Biochemist: The target is signal peptidase I from Bacillaceae: MRFDIDTVSLLQKSIQKDGWLDLPSQGYSMYPTIQNGDICRFVPCNGNQLKKGDVILFWTESGQLVAHRYYYSKANEDGKLQYFCKGDTNTSYDQPIGNENILGTLKYIDKGNHKVFPNQLRIHLWGWLIMNQPILTDFLRRYLNRRSVLL

The starting minibinder is: MANLSIETLRARARRTLSKRSQEYHEKAYDIFKEYLTENELDQIYLWMNRLFQRAEVKGRSVEKLFRKLLRIAKQRLPFKEAVHELRRVYDEI

Structural biologist: All the structures and binding outcomes here are computed, and none is measured.

Biochemist: In the model, does changing the binder's methionine 1 to leucine tighten or loosen the complex?

Structural biologist: It tightens the predicted complex. Met1, in the binder's opening loop, only grazes target Ser148, whereas leucine lies against the target's Tyr28, Tyr31, Arg147 and Val149. Its branched, nonpolar side chain probably suits that partly aromatic patch. This mutant becomes the working design.

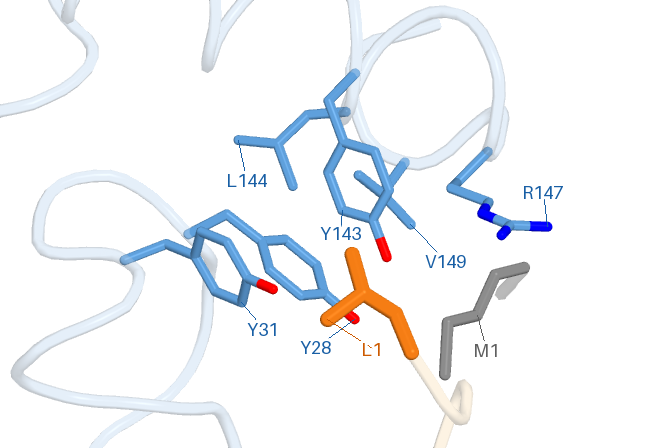
Methionine 1 to leucine, with the old binder overlaid on the new pose, the old side chain gray, the new one orange, and target residues including Tyr28, Tyr31, Arg147 and Val149 blue. Throughout, dashed lines are the polar contacts of just the one model drawn; only those that persist from model to model count as bonds in the text.

Biochemist: Does arginine 12 to phenylalanine improve complementarity at the interface?

Structural biologist: Yes, predicted binding improves greatly. Arg12, in helix 1, merely brushes the target's Asn36, Gly37 and Ile39. Phenylalanine settles against target Asp22, Leu23, Pro24 and Ile39, a largely nonpolar surface that seems to prefer a ring to a charge. The pose also shifts. Binder Leu1 leaves target Val149 for Leu23, binder Leu4 reaches target Met1, and the backbone of binder Asn3 hydrogen-bonds to target Gln26, while binder Leu9 lets go of target Gln26 and Asn36. Phe12 joins Leu1 in the working design.

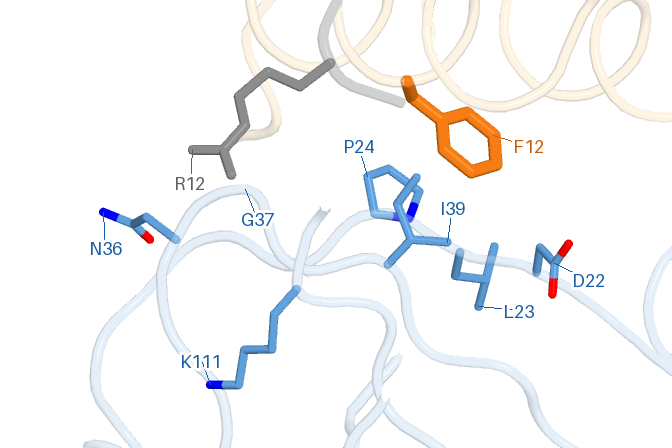
Arginine 12 to phenylalanine, beside target Asp22, Leu23, Pro24 and Ile39.

Biochemist: Is leucine 46 to alanine an upgrade?

Structural biologist: No, a severe predicted downgrade. Leu46, in helix 3, rests on the target's Phe3 and Leu23. With alanine, the model cannot place the binder reliably, so there are no new contacts to describe. Presumably a methyl group is too small to fill that hydrophobic space. Leucine stays.

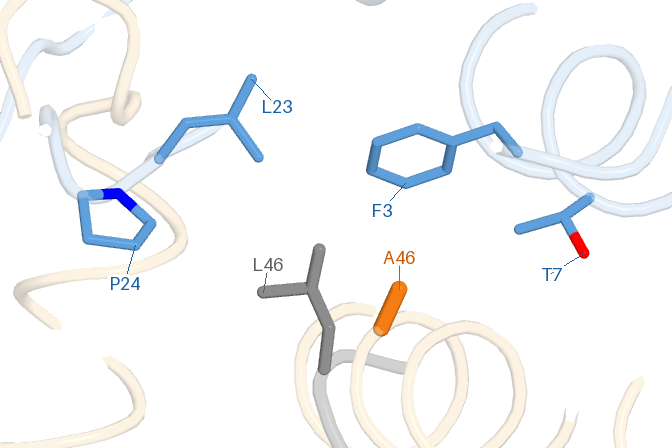
Leucine 46 to alanine, overlaid on the earlier pose, with target Phe3, Thr7, Leu23 and Pro24.

Biochemist: If we swap glutamine 43 to phenylalanine, does the binder hold on any differently?

Structural biologist: Not really; the computed hold is about the same. Gln43, in helix 3, touches target Met1, Phe3 and Thr7, and hydrogen-bonds to Thr7 and the backbone of Arg2 and Asp4. Phenylalanine gives up those bonds and packs against target Phe3, Thr7 and Leu10. Nearby, binder Phe79 moves from target Asp4 to Thr7, binder Lys80 loses its salt bridge to Asp4, and binder Leu46 loses target Phe3. The new packing may offset the losses. Glutamine remains.

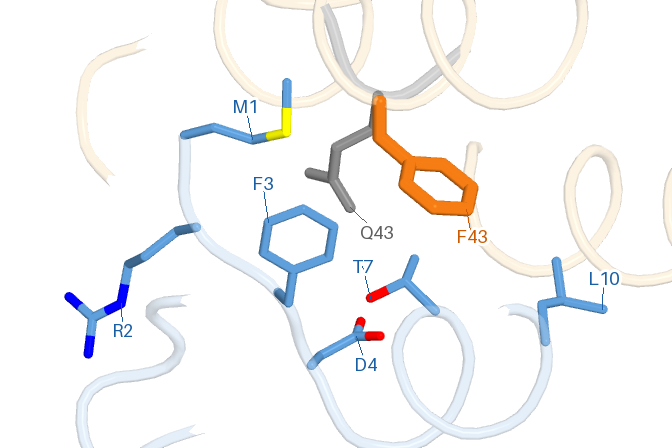
Glutamine 43 to phenylalanine, with target Met1, Arg2, Phe3, Asp4, Thr7 and Leu10.

Biochemist: Is binding enhanced by arginine 50 to lysine?

Structural biologist: No, it is essentially unaltered in the prediction. Both side chains reach from helix 3 to form a salt bridge with target Asp18, lean on target Trp20 and hydrogen-bond to its backbone. Lysine lacks arginine's bonds to target Ser14 and its contact with Leu21, but a long, positive side chain appears sufficient. The working design keeps arginine.

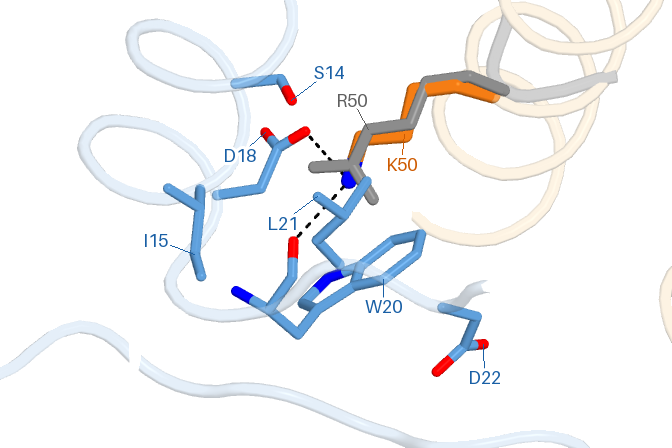
Arginine 50 to lysine, among target Ser14, Asp18, Trp20 and Leu21.

Biochemist: Does glutamine 43 to histidine tighten or loosen the modelled complex?

Structural biologist: It loosens it in the model. Histidine touches target Met1, Arg2, Phe3 and Thr7 and keeps the bond to the Arg2 backbone, but drops those to Asp4 and Thr7. Binder Leu46 trades target Phe3 for Met1, and binder Trp47 loses target Leu11 and Ser14. Lost hydrogen bonds cannot be the whole explanation, since phenylalanine manages without them. Histidine perhaps offers too little nonpolar packing in return, and it is set aside.

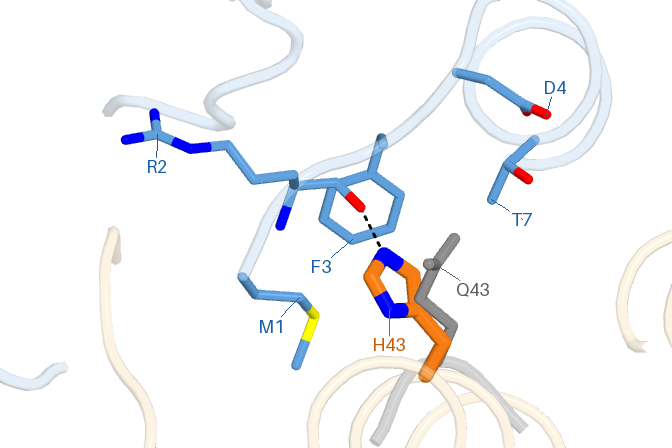
Glutamine 43 to histidine, with target Met1, Arg2, Phe3, Asp4 and Thr7.

Biochemist: Does valine 83 to histidine make the interface more complementary?

Structural biologist: No, predicted binding is about unchanged. Val83, in helix 5, contacts target Leu10. Histidine keeps that contact and adds packing and hydrogen bonds to the backbone at target Asp6 and Thr7. However, the salt bridge between binder Lys80 and target Asp4 disappears, possibly cancelling the gain. Valine stays.

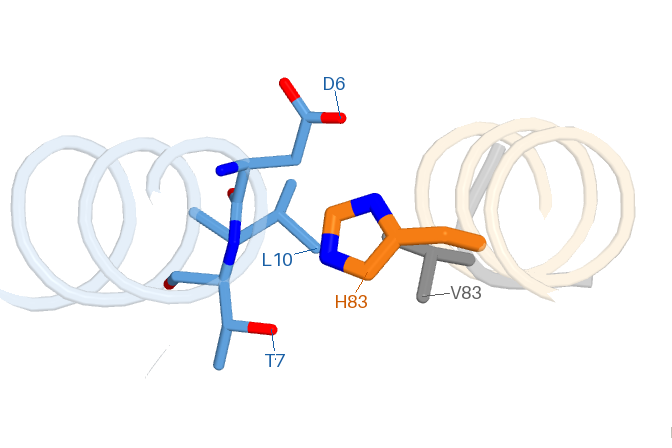
Valine 83 to histidine, next to target Asp6, Thr7 and Leu10.

Biochemist: Is threonine 8 to lysine an upgrade?

Structural biologist: More of a sidegrade, as modelled. Thr8, in helix 1, sits against target Pro24 and hydrogen-bonds to target Gln26. Lysine simply lies along Gln26, and the backbones of binder Asn3 and Ser5 lose their bonds to that residue. This suggests that the polar network there contributes little overall. Threonine is retained.

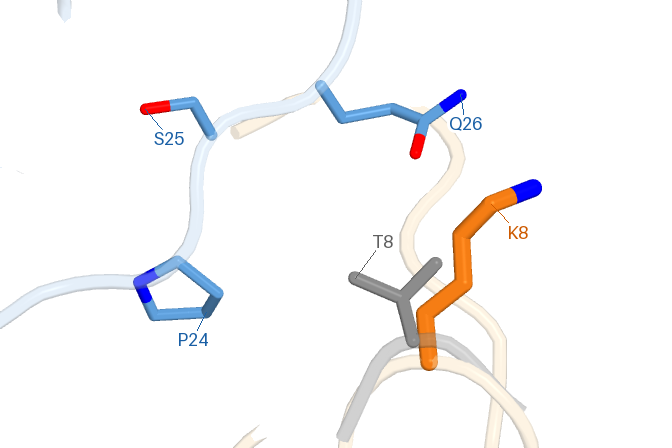
Threonine 8 to lysine, near target Pro24, Ser25 and Gln26.

Biochemist: With leucine 4 to phenylalanine, does the binder grip any differently?

Structural biologist: Not really; the predicted grip is much as before. Leu4, in the opening loop, touches target Met1 and Pro24, and the ring also reaches target Phe3. Meanwhile, binder Leu1 exchanges target Leu23 for Ser25 and Phe42. Leucine may already supply enough hydrophobic surface, and it stays.

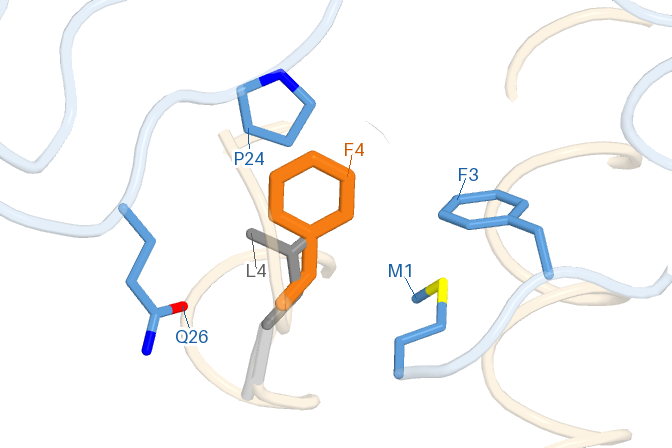
Leucine 4 to phenylalanine, with target Met1, Phe3, Pro24 and Gln26.

Biochemist: Is binding enhanced in the alanine 2 to phenylalanine mutant?

Structural biologist: No, computed binding is essentially unaltered. Ala2, in the same loop, skims target Met1, Gln64 and Leu65. Phenylalanine nestles among the target's Leu23, Pro24, Ser25, Phe42, Leu57, Leu65, Val66 and Ala67, with a hydrogen bond between its backbone and that of Leu65. Binder Leu1 loses target Leu23, but the contacts don't explain why so much new packing brings no benefit. Alanine remains.

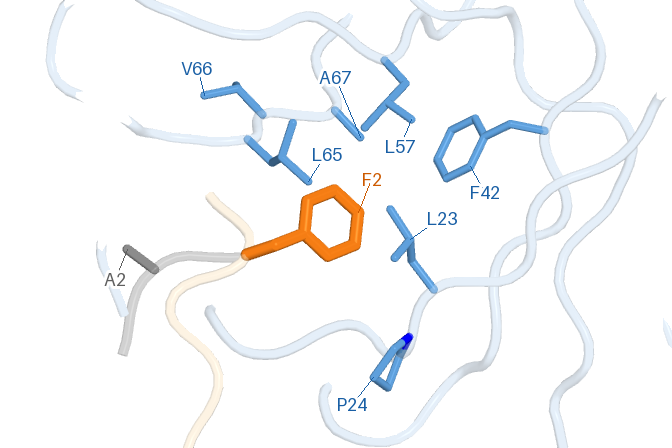
Alanine 2 to phenylalanine, with target Leu23, Pro24, Phe42, Leu57, Leu65, Val66 and Ala67.

Biochemist: In the model, does leucine 4 to tryptophan tighten or loosen the complex?

Structural biologist: Neither; the modelled complex is about as tight. Tryptophan keeps leucine's contacts with target Met1 and Pro24, adds Phe3 and Leu23, and hydrogen-bonds to the Pro24 backbone. Binder Leu1 again leaves target Leu23, and binder Asp91 loses its salt bridge to target Lys13. As with phenylalanine here, extra bulk seems to redistribute contacts without net gain. The mutation is not kept.

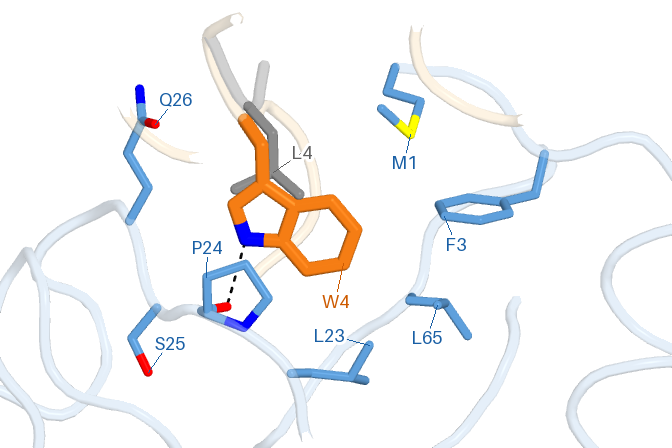
Leucine 4 to tryptophan, beside target Met1, Phe3, Leu23 and Pro24.

Biochemist: Does phenylalanine 12 to threonine improve complementarity?

Structural biologist: No, predicted binding worsens sharply. Threonine still touches target Pro24 and Ile39 from helix 1, but no longer reaches Asp22 or Leu23. Since the long arginine also fares poorly, this patch probably needs a broad nonpolar face. Phe12 stays.

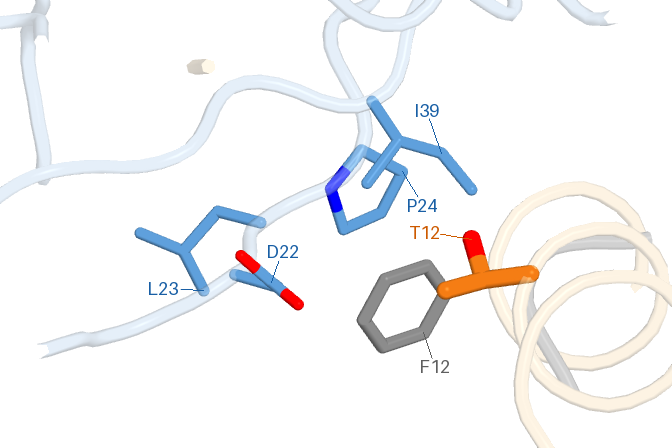
Phenylalanine 12 to threonine, with target Asp22, Leu23, Pro24 and Ile39.

Biochemist: Is asparagine 3 to tryptophan an upgrade?

Structural biologist: No, a predicted sidegrade. This loop residue trades its backbone hydrogen bond to target Gln26 for packing against target Met1. Aromatic rings pair well with methionine, but the exchange looks roughly even, and asparagine remains.

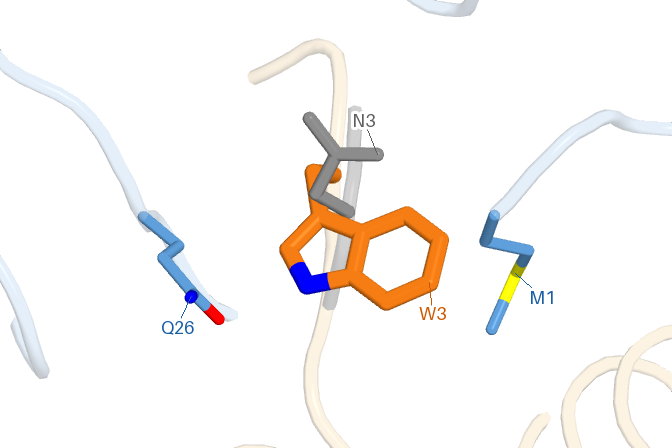
Asparagine 3 to tryptophan, near target Met1 and Gln26.

Biochemist: If we swap aspartate 91 to glycine, does the binder hold on any differently?

Structural biologist: Yes, its predicted hold is far weaker. Asp91, in helix 5, forms a salt bridge with target Lys13. Glycine makes no lasting contact, and binder Leu1 also loses target Leu23. Both contacts vanish harmlessly in the tryptophan 4 mutant, so the cost may partly come from flexible glycine destabilizing the helix. Aspartate is retained.

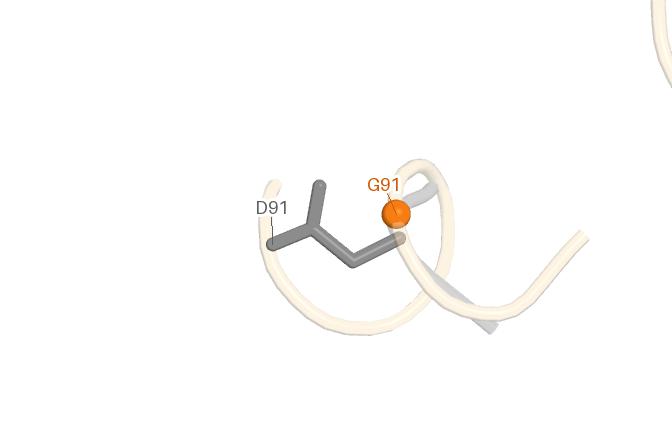
Aspartate 91 to glycine, with the old binder overlaid on the new pose and no target residue near enough to draw.

Biochemist: Is binding enhanced by tyrosine 90 to glutamate?

Structural biologist: No, it is predicted to diminish. Tyr90, in helix 5, rests on target Ser14 and hydrogen-bonds to target Asp18. Glutamate bonds to Ser14 but puts a negative charge beside Asp18, which likely repels it. Binder Trp47 also loses contact with target Ser14. Tyrosine stays.

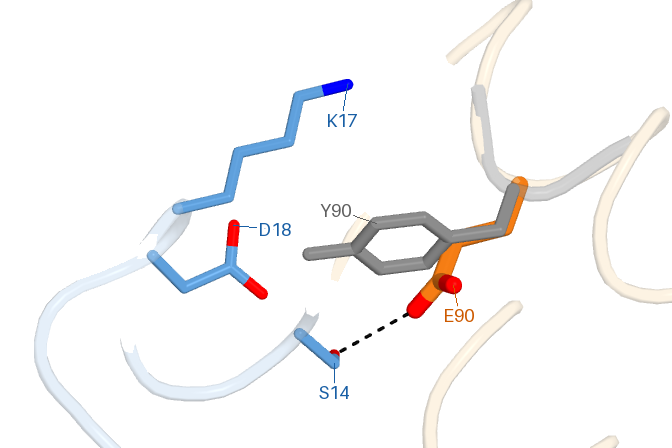
Tyrosine 90 to glutamate, with target Ser14, Lys17 and Asp18.

Biochemist: Does tryptophan 47 to leucine tighten or loosen the modelled complex?

Structural biologist: It tightens the computed complex. Trp47, in helix 3, lies on target Leu10, Leu11 and Ser14, while leucine contacts Thr7, Leu10 and Leu11. Binder Arg54 and Val57 gain packing against target Asp18 and Trp20, respectively, and binder Ala2 pairs backbones with target Met1. Binder Arg50 loses its bond to the target's Ser14 backbone, and binder Val83 loses target Leu10. The smaller side chain may let the helices seat together better. Leu47 enters the working design.

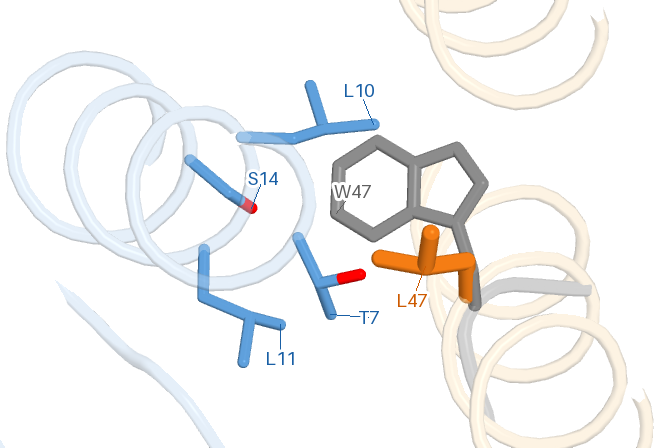
Tryptophan 47 to leucine, against target Thr7, Leu10, Leu11 and Ser14.

Biochemist: Which design ranks highest overall?

Structural biologist: The one combining methionine 1 to leucine, arginine 12 to phenylalanine and tryptophan 47 to leucine. Its predicted binding is far better than the starting design's, and its interface is modelled with confidence. Its sequence is: LANLSIETLRAFARRTLSKRSQEYHEKAYDIFKEYLTENELDQIYLLMNRLFQRAEVKGRSVEKLFRKLLRIAKQRLPFKEAVHELRRVYDEI

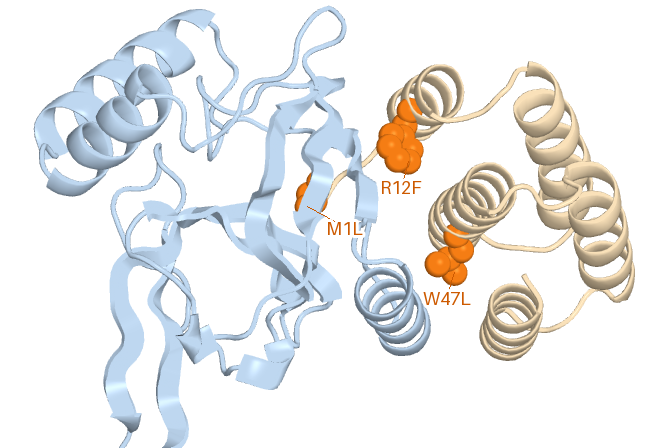
The whole final complex, with the target pale blue, the binder pale orange, and binder Leu1, Phe12 and Leu47 as orange spheres.

Biochemist: So what does this target want from a binder?

Structural biologist: The predictions favor hydrophobic side chains of the proper size. That means an aromatic ring at binder position 12 over target Leu23, Pro24 and Ile39, and leucine at 46 against target Phe3 and Leu23. Leucine is also preferred at 47, on the target helix around Leu10, and at 1, which ends up beside target Leu23 and Leu65.

Around that core, they favor tyrosine at binder position 90 near target Asp18, and aspartate at 91 opposite target Lys13. Arginine or lysine serves at 50, and glutamine or phenylalanine at 43.

They argue against small side chains at 12 or 46, arginine at 12, histidine at 43, a negative charge at 90 and glycine at 91. Large aromatics at binder positions 2 to 4 are tolerated, but their added packing does not improve predicted binding.